A nanobody against a RelE/ParE family toxin

The surface covered by the nanobody is a largely hydrophobic patch of β-strands, bordered by flexible-looking loops, several arginines and a helix bearing two glutamates. It belongs to a type II toxin-antitoxin system RelE/ParE family toxin from Armatimonadota. All structures and effects on binding described here are computed predictions, not measurements.

The target sequence is: MRSIVRTDEFERELLLIEPDVARSDEFLEGVEWLLSRDPVAGLQLNNRVWSLDTSEFALIEPLTVYYTFDDKRVWLLAIRRPIERPED

The starting nanobody is: DVQLVESGGGSVQAGGSLRLSCAASGRNLPLKSMAWFRQAPGKEREFVVAINRQFDLESYADSVKGRFTISVDNAKDTVYLQMNSLKPEDTAVYYCAASKAFLGVGDSADYWGLGTQVTVSS

In silico complex, binder last:
Amino acid sequence: MRSIVRTDEFERELLLIEPDVARSDEFLEGVEWLLSRDPVAGLQLNNRVWSLDTSEFALIEPLTVYYTFDDKRVWLLAIRRPIERPED
Amino acid sequence: DVQLVESGGGSVQAGGSLRLSCAASGRNLPLKSMAWFRQAPGKEREFVVAINRQFDLESYADSVKGRFTISVDNAKDTVYLQMNSLKPEDTAVYYCAASKAFLGVGDSADYWGLGTQVTVSS
């Protein structure tokens, strides 16, 4: 099970998206539980960077978490809202 | 202070290709990402593509996926946009942008170029 490292950029972006600490902590608990156990659950974007679509969590608005990992750690690199894309 | 200078714009027939360049100078790093945006007359500026320089992560707008390719030469602090299979809808002023953020999307880029005109005729 890998340890989680949050970058300053990730933490700042999450605070801007969800300033309620209780809600953001609950969201992070789910993301970190998943990625520490199964970091390949996301979509691989290149040799080092992966993305996790959090729409299935349904705790706060859907977000994209960018991360990288090795055999010991997962680094949460950035988080952002999906770009405004109407599905219709 | 960082300055961004675009070049390579011009006129081309539909189906043609152009290659844009953006050279950065005077940089006080770190700039984590570079991007291209475009603005057609009477429309809002829109995101085209970004690249994170550290991880080589590319993100493309759906309208240009498969036709446009971003690349970077970190030794020259230059980013390129190869535009293939151009359509009249690609006609716009193309702006280079640079950001301290992981991916510089939206209007939050830290530095902007002056833009270069691309015109695609049918």

In the starting model, the binder's F55, in CDR2, rests against target R48, V49 and L77 and makes a backbone hydrogen bond with N46. Binder L57 lies against target L45 and Y66. From CDR3, F102 covers target Y66, L77 and A78 and makes a backbone hydrogen bond with E9, which also forms a salt bridge with K32 of CDR1.

The first step, D56Y+S59H+A101K, ranks far better than the start and becomes the reference, the best design so far, on which further mutations are made. In CDR2, Y56 only grazes target N46, where aspartate made a backbone hydrogen bond, while H59 reaches target I83 from a position that had no stable contact. In CDR3, alanine merely brushed target E9, whereas K101 forms a salt bridge with E13. Binder F102 also gains target V49. Added packing and complementary charge plausibly help, but no single mutation can be credited.

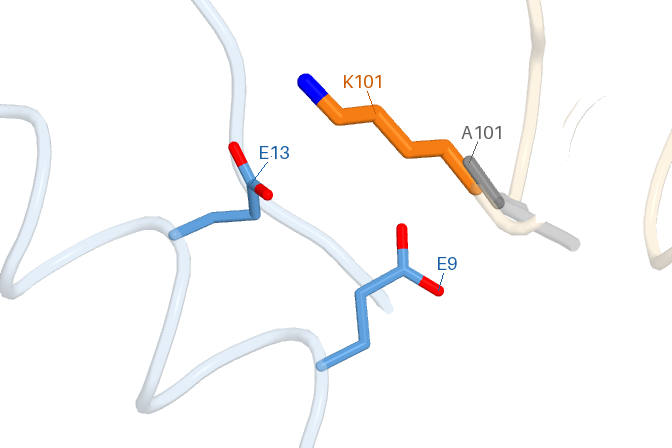
A101K is shown near target E9 and E13, with the old side chain in gray, the new one in orange and target residues in blue. Here and below, any dashes link polar atoms that lie close in one sampled model; a bond that most other predictions lack is treated as absent in the text.

L103I, in CDR3, is predicted to impair binding severely. Leucine made a backbone hydrogen bond with target R80, and the variant cannot be placed reliably. Since the two side chains are the same size, branching next to the backbone may be what disturbs the loop.

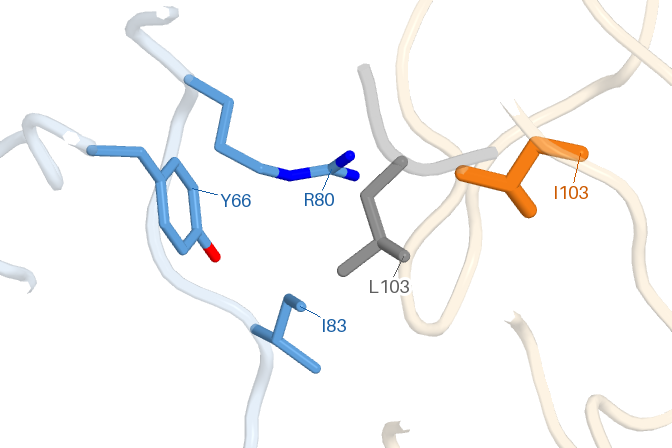
L103I is overlaid on the reference pose beside target Y66, R80 and I83.

Q54E, in CDR2, ranks better and is carried forward. Glutamine made a backbone hydrogen bond with target R48, which glutamate touches only lightly in this model. A negative charge near arginine may be favorable, although the contacts alone do not explain the gain.

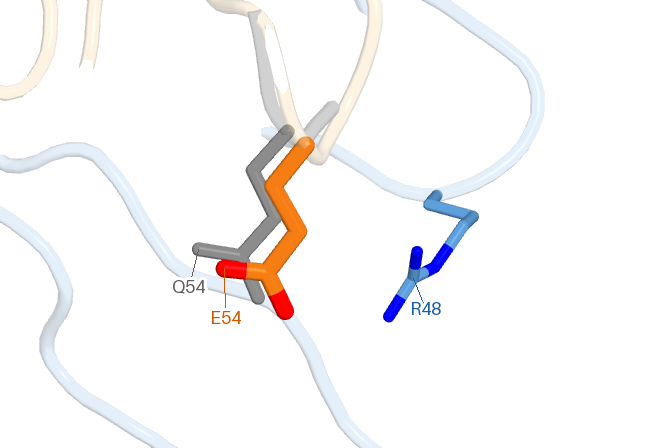
Q54E is shown with target R48.

With Y56P, the design ranks far below the new reference. Tyrosine had only marginal contact with target N46, yet the variant has no dependable pose. Proline may restrict the CDR2 backbone next to F55, which hydrogen bonds to that same target residue.

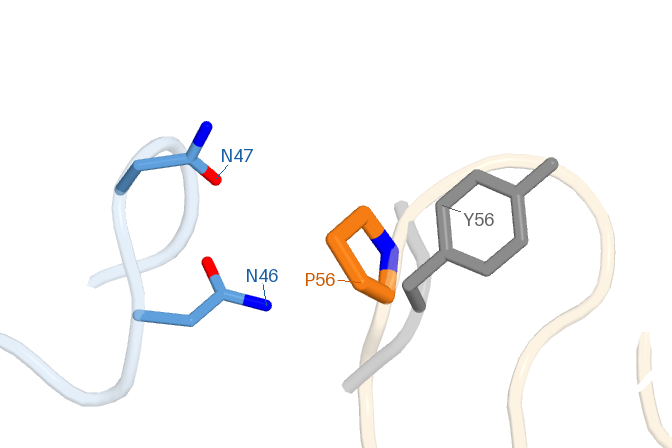
Y56P is overlaid on the reference pose near target N46 and N47.

L103Q ranks far worse. Leucine only skims target R80 in the current reference, but glutamine leaves the binding mode uncertain. The nonpolar leucine may help shape CDR3 in a way that its sparse target contacts do not reveal.

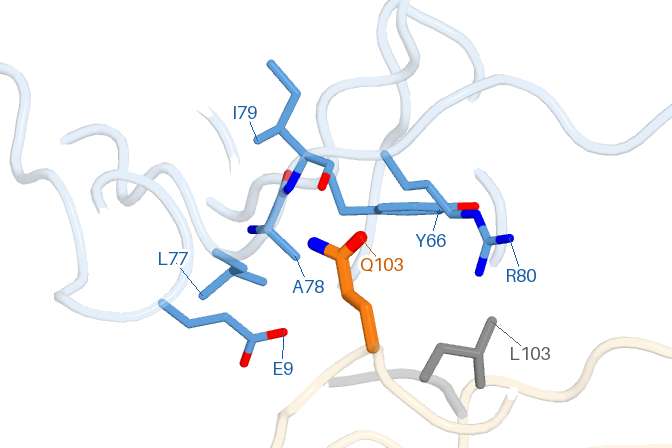
L103Q is superimposed on the reference pose among target E9, Y66, L77, A78, I79 and R80.

The combination Y56R+F102M+V105P is predicted to impair binding greatly. It alters the light contact of Y56 with target N46, the hydrophobic seat of F102, and the packing of V105, in CDR3, against target R80 and I83. No reliable complex emerges, and this step cannot apportion the loss.

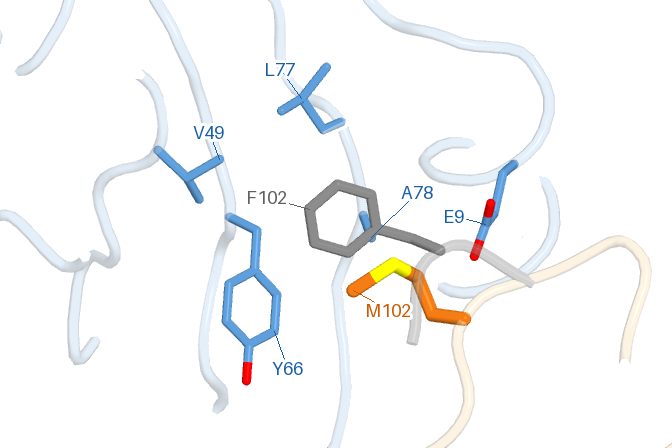
F102M is overlaid on the reference pose with target E9, V49, Y66, L77 and A78.

L103F ranks far worse than the reference. Where leucine just met target R80, phenylalanine lies against Y66, A78 and R80 and makes a backbone hydrogen bond with R80. However, binder H59 and V105 both lose target I83, and K101 loses its salt bridge with target E13. The larger ring appears to gain local contacts by displacing other parts of the interface.

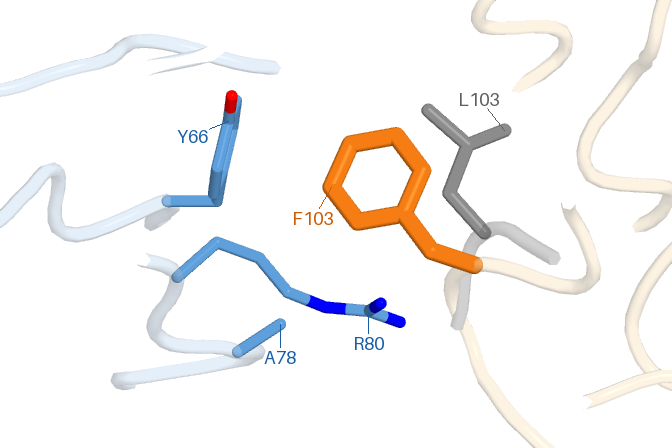
L103F is shown against target Y66, A78 and R80.

For F102Y, the prediction is much weaker binding. Phenylalanine sat on target V49, Y66, L77 and A78, and with one added hydroxyl the binder no longer docks convincingly. This mostly nonpolar site probably lacks the room or the hydrogen bonding partner that the hydroxyl needs.

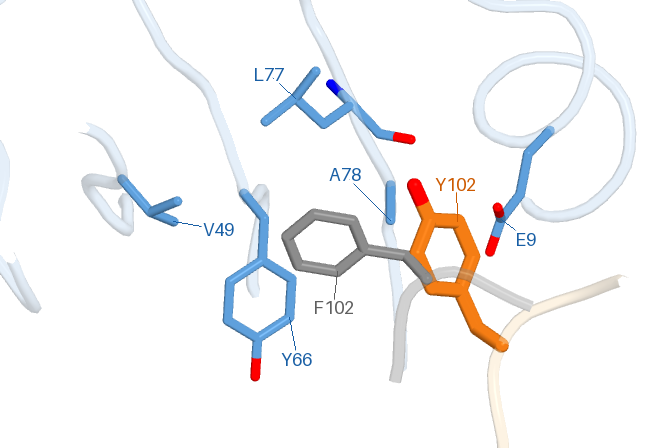
F102Y is superimposed on the reference pose with target E9, V49, Y66, L77 and A78.

V105P on its own ranks far worse. Valine's packing against target R80 and I83 gives way to an unresolved pose, perhaps because proline removes a backbone amide hydrogen and constrains CDR3.

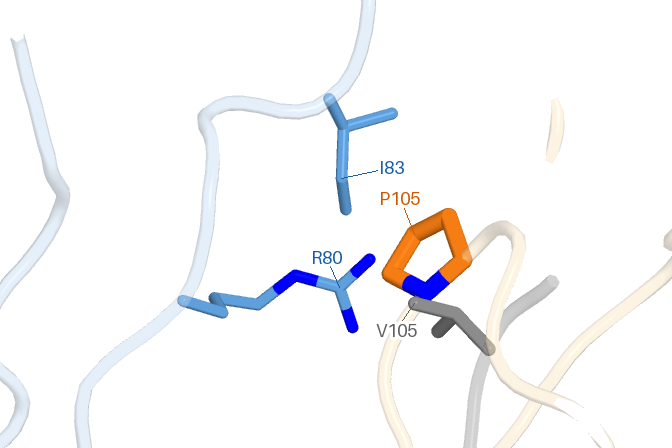
V105P is overlaid on the reference pose beside target R80 and I83.

The next step, F102W+L103F+V105I, is predicted to impair binding sharply. It enlarges three CDR3 side chains that faced the target's strand patch, R80 and I83, and yields no trustworthy placement. Crowding is plausible, but L103F was already harmful alone, so the effects of the other two cannot be read here.

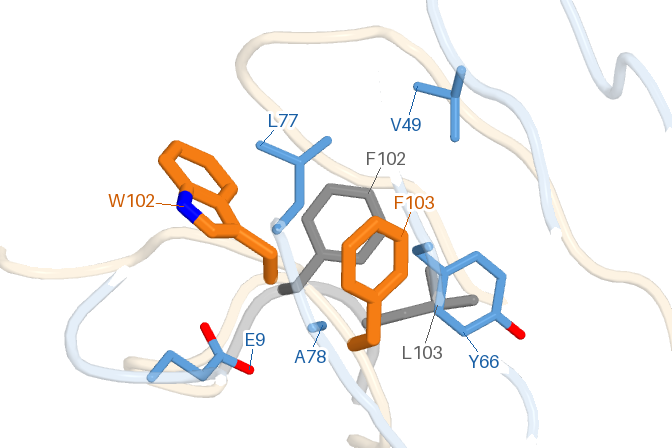
F102W and L103F are overlaid on the reference pose near target E9, V49, Y66, L77 and A78.

E54L+F55G+F102G falls far below the reference in rank. It removes the charge near target R48 and both rings that covered target V49 and L77, leaving no settled pose. Lost hydrophobic packing and looser loops are likely causes, though they are not separated.

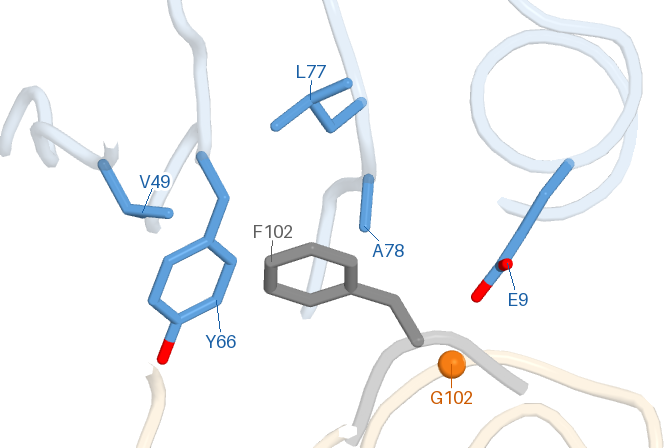
F102G is placed on the reference pose with target E9, V49, Y66, L77 and A78.

F55Y+Y56D+F102Y ranks far worse. Both rings on the target's hydrophobic patch gain a hydroxyl, the starting aspartate returns near target N46, and the complex becomes uncertain. Because F102Y alone suffices for a large loss, the step says little about F55Y or Y56D.

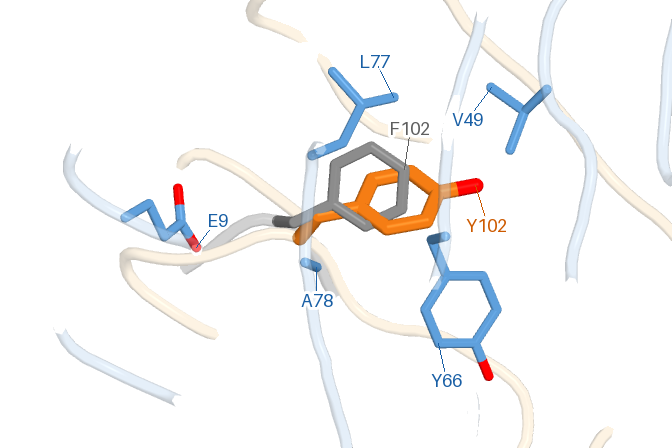
F102Y is shown with target E9, V49, Y66, L77 and A78.

F102E is predicted to impair binding heavily. The ring that covered target V49, Y66, L77 and A78 becomes a carboxylate, and no clear pose remains. Burying a negative charge there, close to target E9, is probably costly.

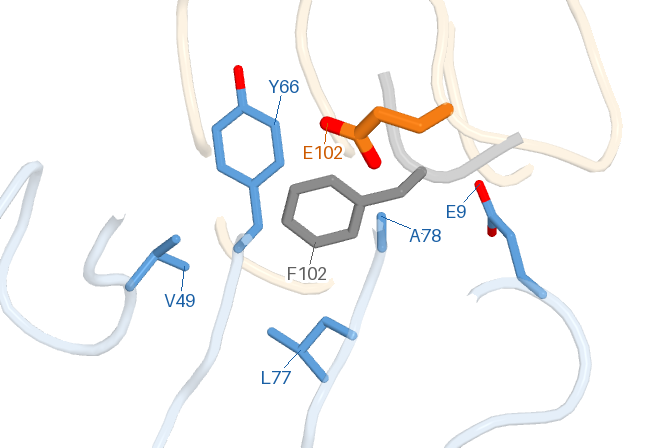
F102E is overlaid on the reference pose among target E9, V49, Y66, L77 and A78.

V105I alone is predicted to improve binding and joins the reference. Valine contacted target R80 and I83, whereas isoleucine keeps only I83. The slightly larger aliphatic side chain may fit that residue more closely, but the contacts do not establish why it is preferred.

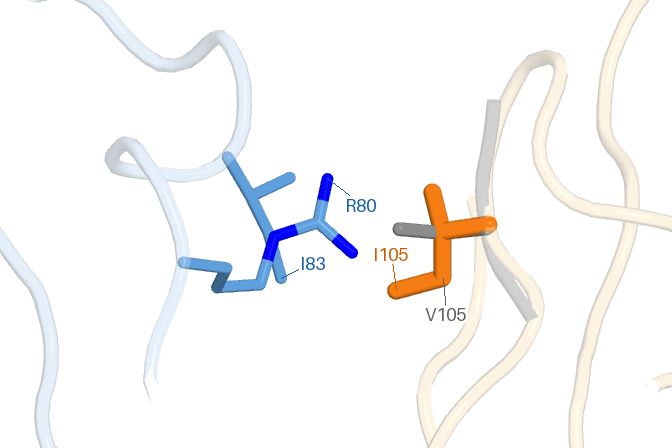
V105I is shown beside target R80 and I83.

I105F ranks worse. Phenylalanine retains target I83 and recovers R80, so a broader contact is not in itself an advantage. A rigid ring may suit this edge of the site less well than a branched aliphatic group.

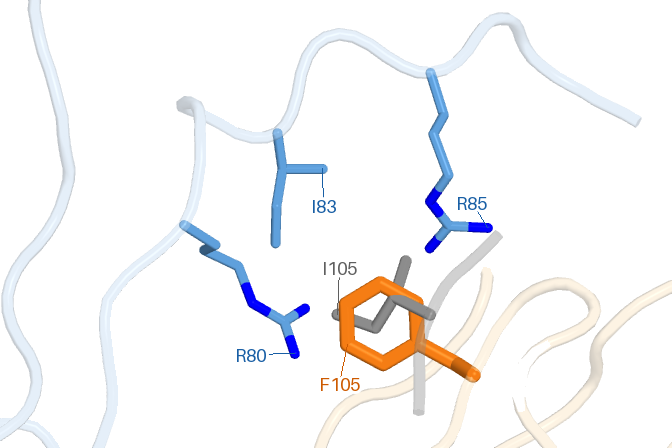
I105F is shown with target R80, I83 and R85.

With I105E, predicted binding deteriorates greatly. Isoleucine lay against target I83, and the glutamate variant finds no reliable position. Despite the nearby target R80, this spot seems to call for a nonpolar side chain.

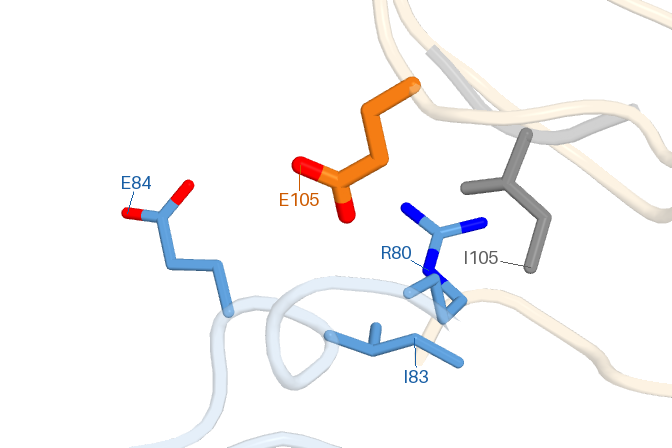
I105E is overlaid on the reference pose near target R80, I83 and E84.

K101R+F102H+I105F ranks far worse. In the reference, K101 now only grazes target E9 and E13, F102 covers the strand patch and I105 meets target I83, while the variant's placement is unresolved. A polar histidine on that patch is a plausible cause, but I105F is unfavorable alone and K101R is never isolated.

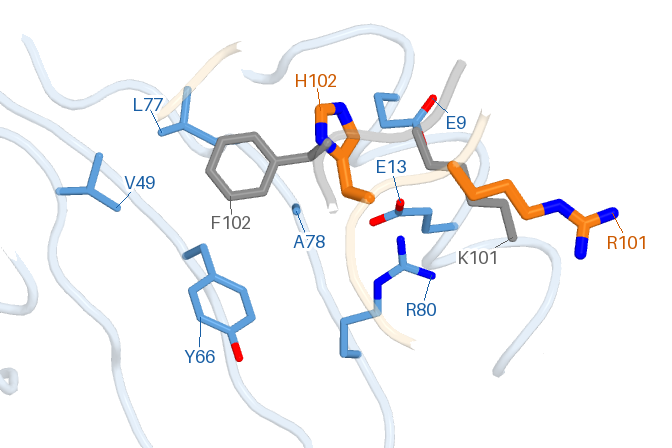
F102H and K101R are shown with target E9, E13, V49, Y66, L77, A78 and R80.

The best design overall carries Q54E+D56Y+S59H+A101K+V105I, ranks far better than the start and has a confidently predicted interface. In its model, E54 makes a backbone hydrogen bond with target R48, and framework residue D62 forms a salt bridge with target R85.

Its sequence is: DVQLVESGGGSVQAGGSLRLSCAASGRNLPLKSMAWFRQAPGKEREFVVAINREFYLEHYADSVKGRFTISVDNAKDTVYLQMNSLKPEDTAVYYCAASKKFLGIGDSADYWGLGTQVTVSS

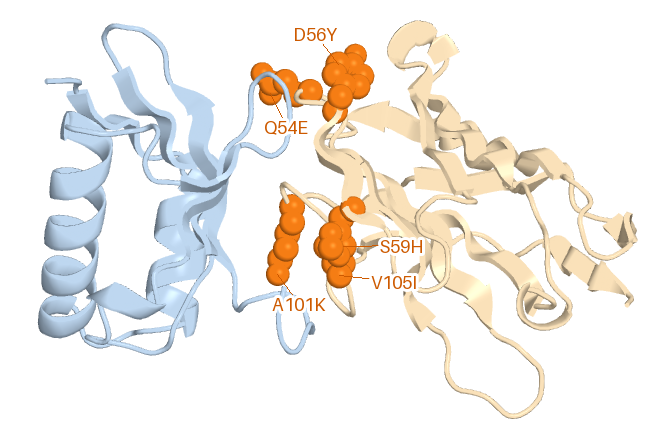
The final complex is shown with the target in pale blue, the binder in pale orange and the side chains that differ from the start as orange spheres.

The predictions favor a binder that covers the target's V49, Y66, T68, L77 and A78 with phenylalanines at positions 55 and 102, flanked by L57 on target L45 and Y66. The evidence is firmest at 102, where tyrosine and glutamate are each strongly disfavored, whereas position 55 is changed only in combinations and 57 not at all. Leucine is preferred at 103 over isoleucine, glutamine and phenylalanine, and a branched aliphatic residue, best of all isoleucine, is preferred at 105 against target I83.

Around this core, the favored design matches the target's charges, with binder E54 near R48, K32 and K101 near E9 and E13, and D62 at R85, and it adds binder H59 on target I83. Of these, only E54 is tested alone. The predictions argue against proline at binder positions 56 and 105, polar groups at 102, 103 and 105, and extra bulk that wins local contacts at the expense of the rest of the interface.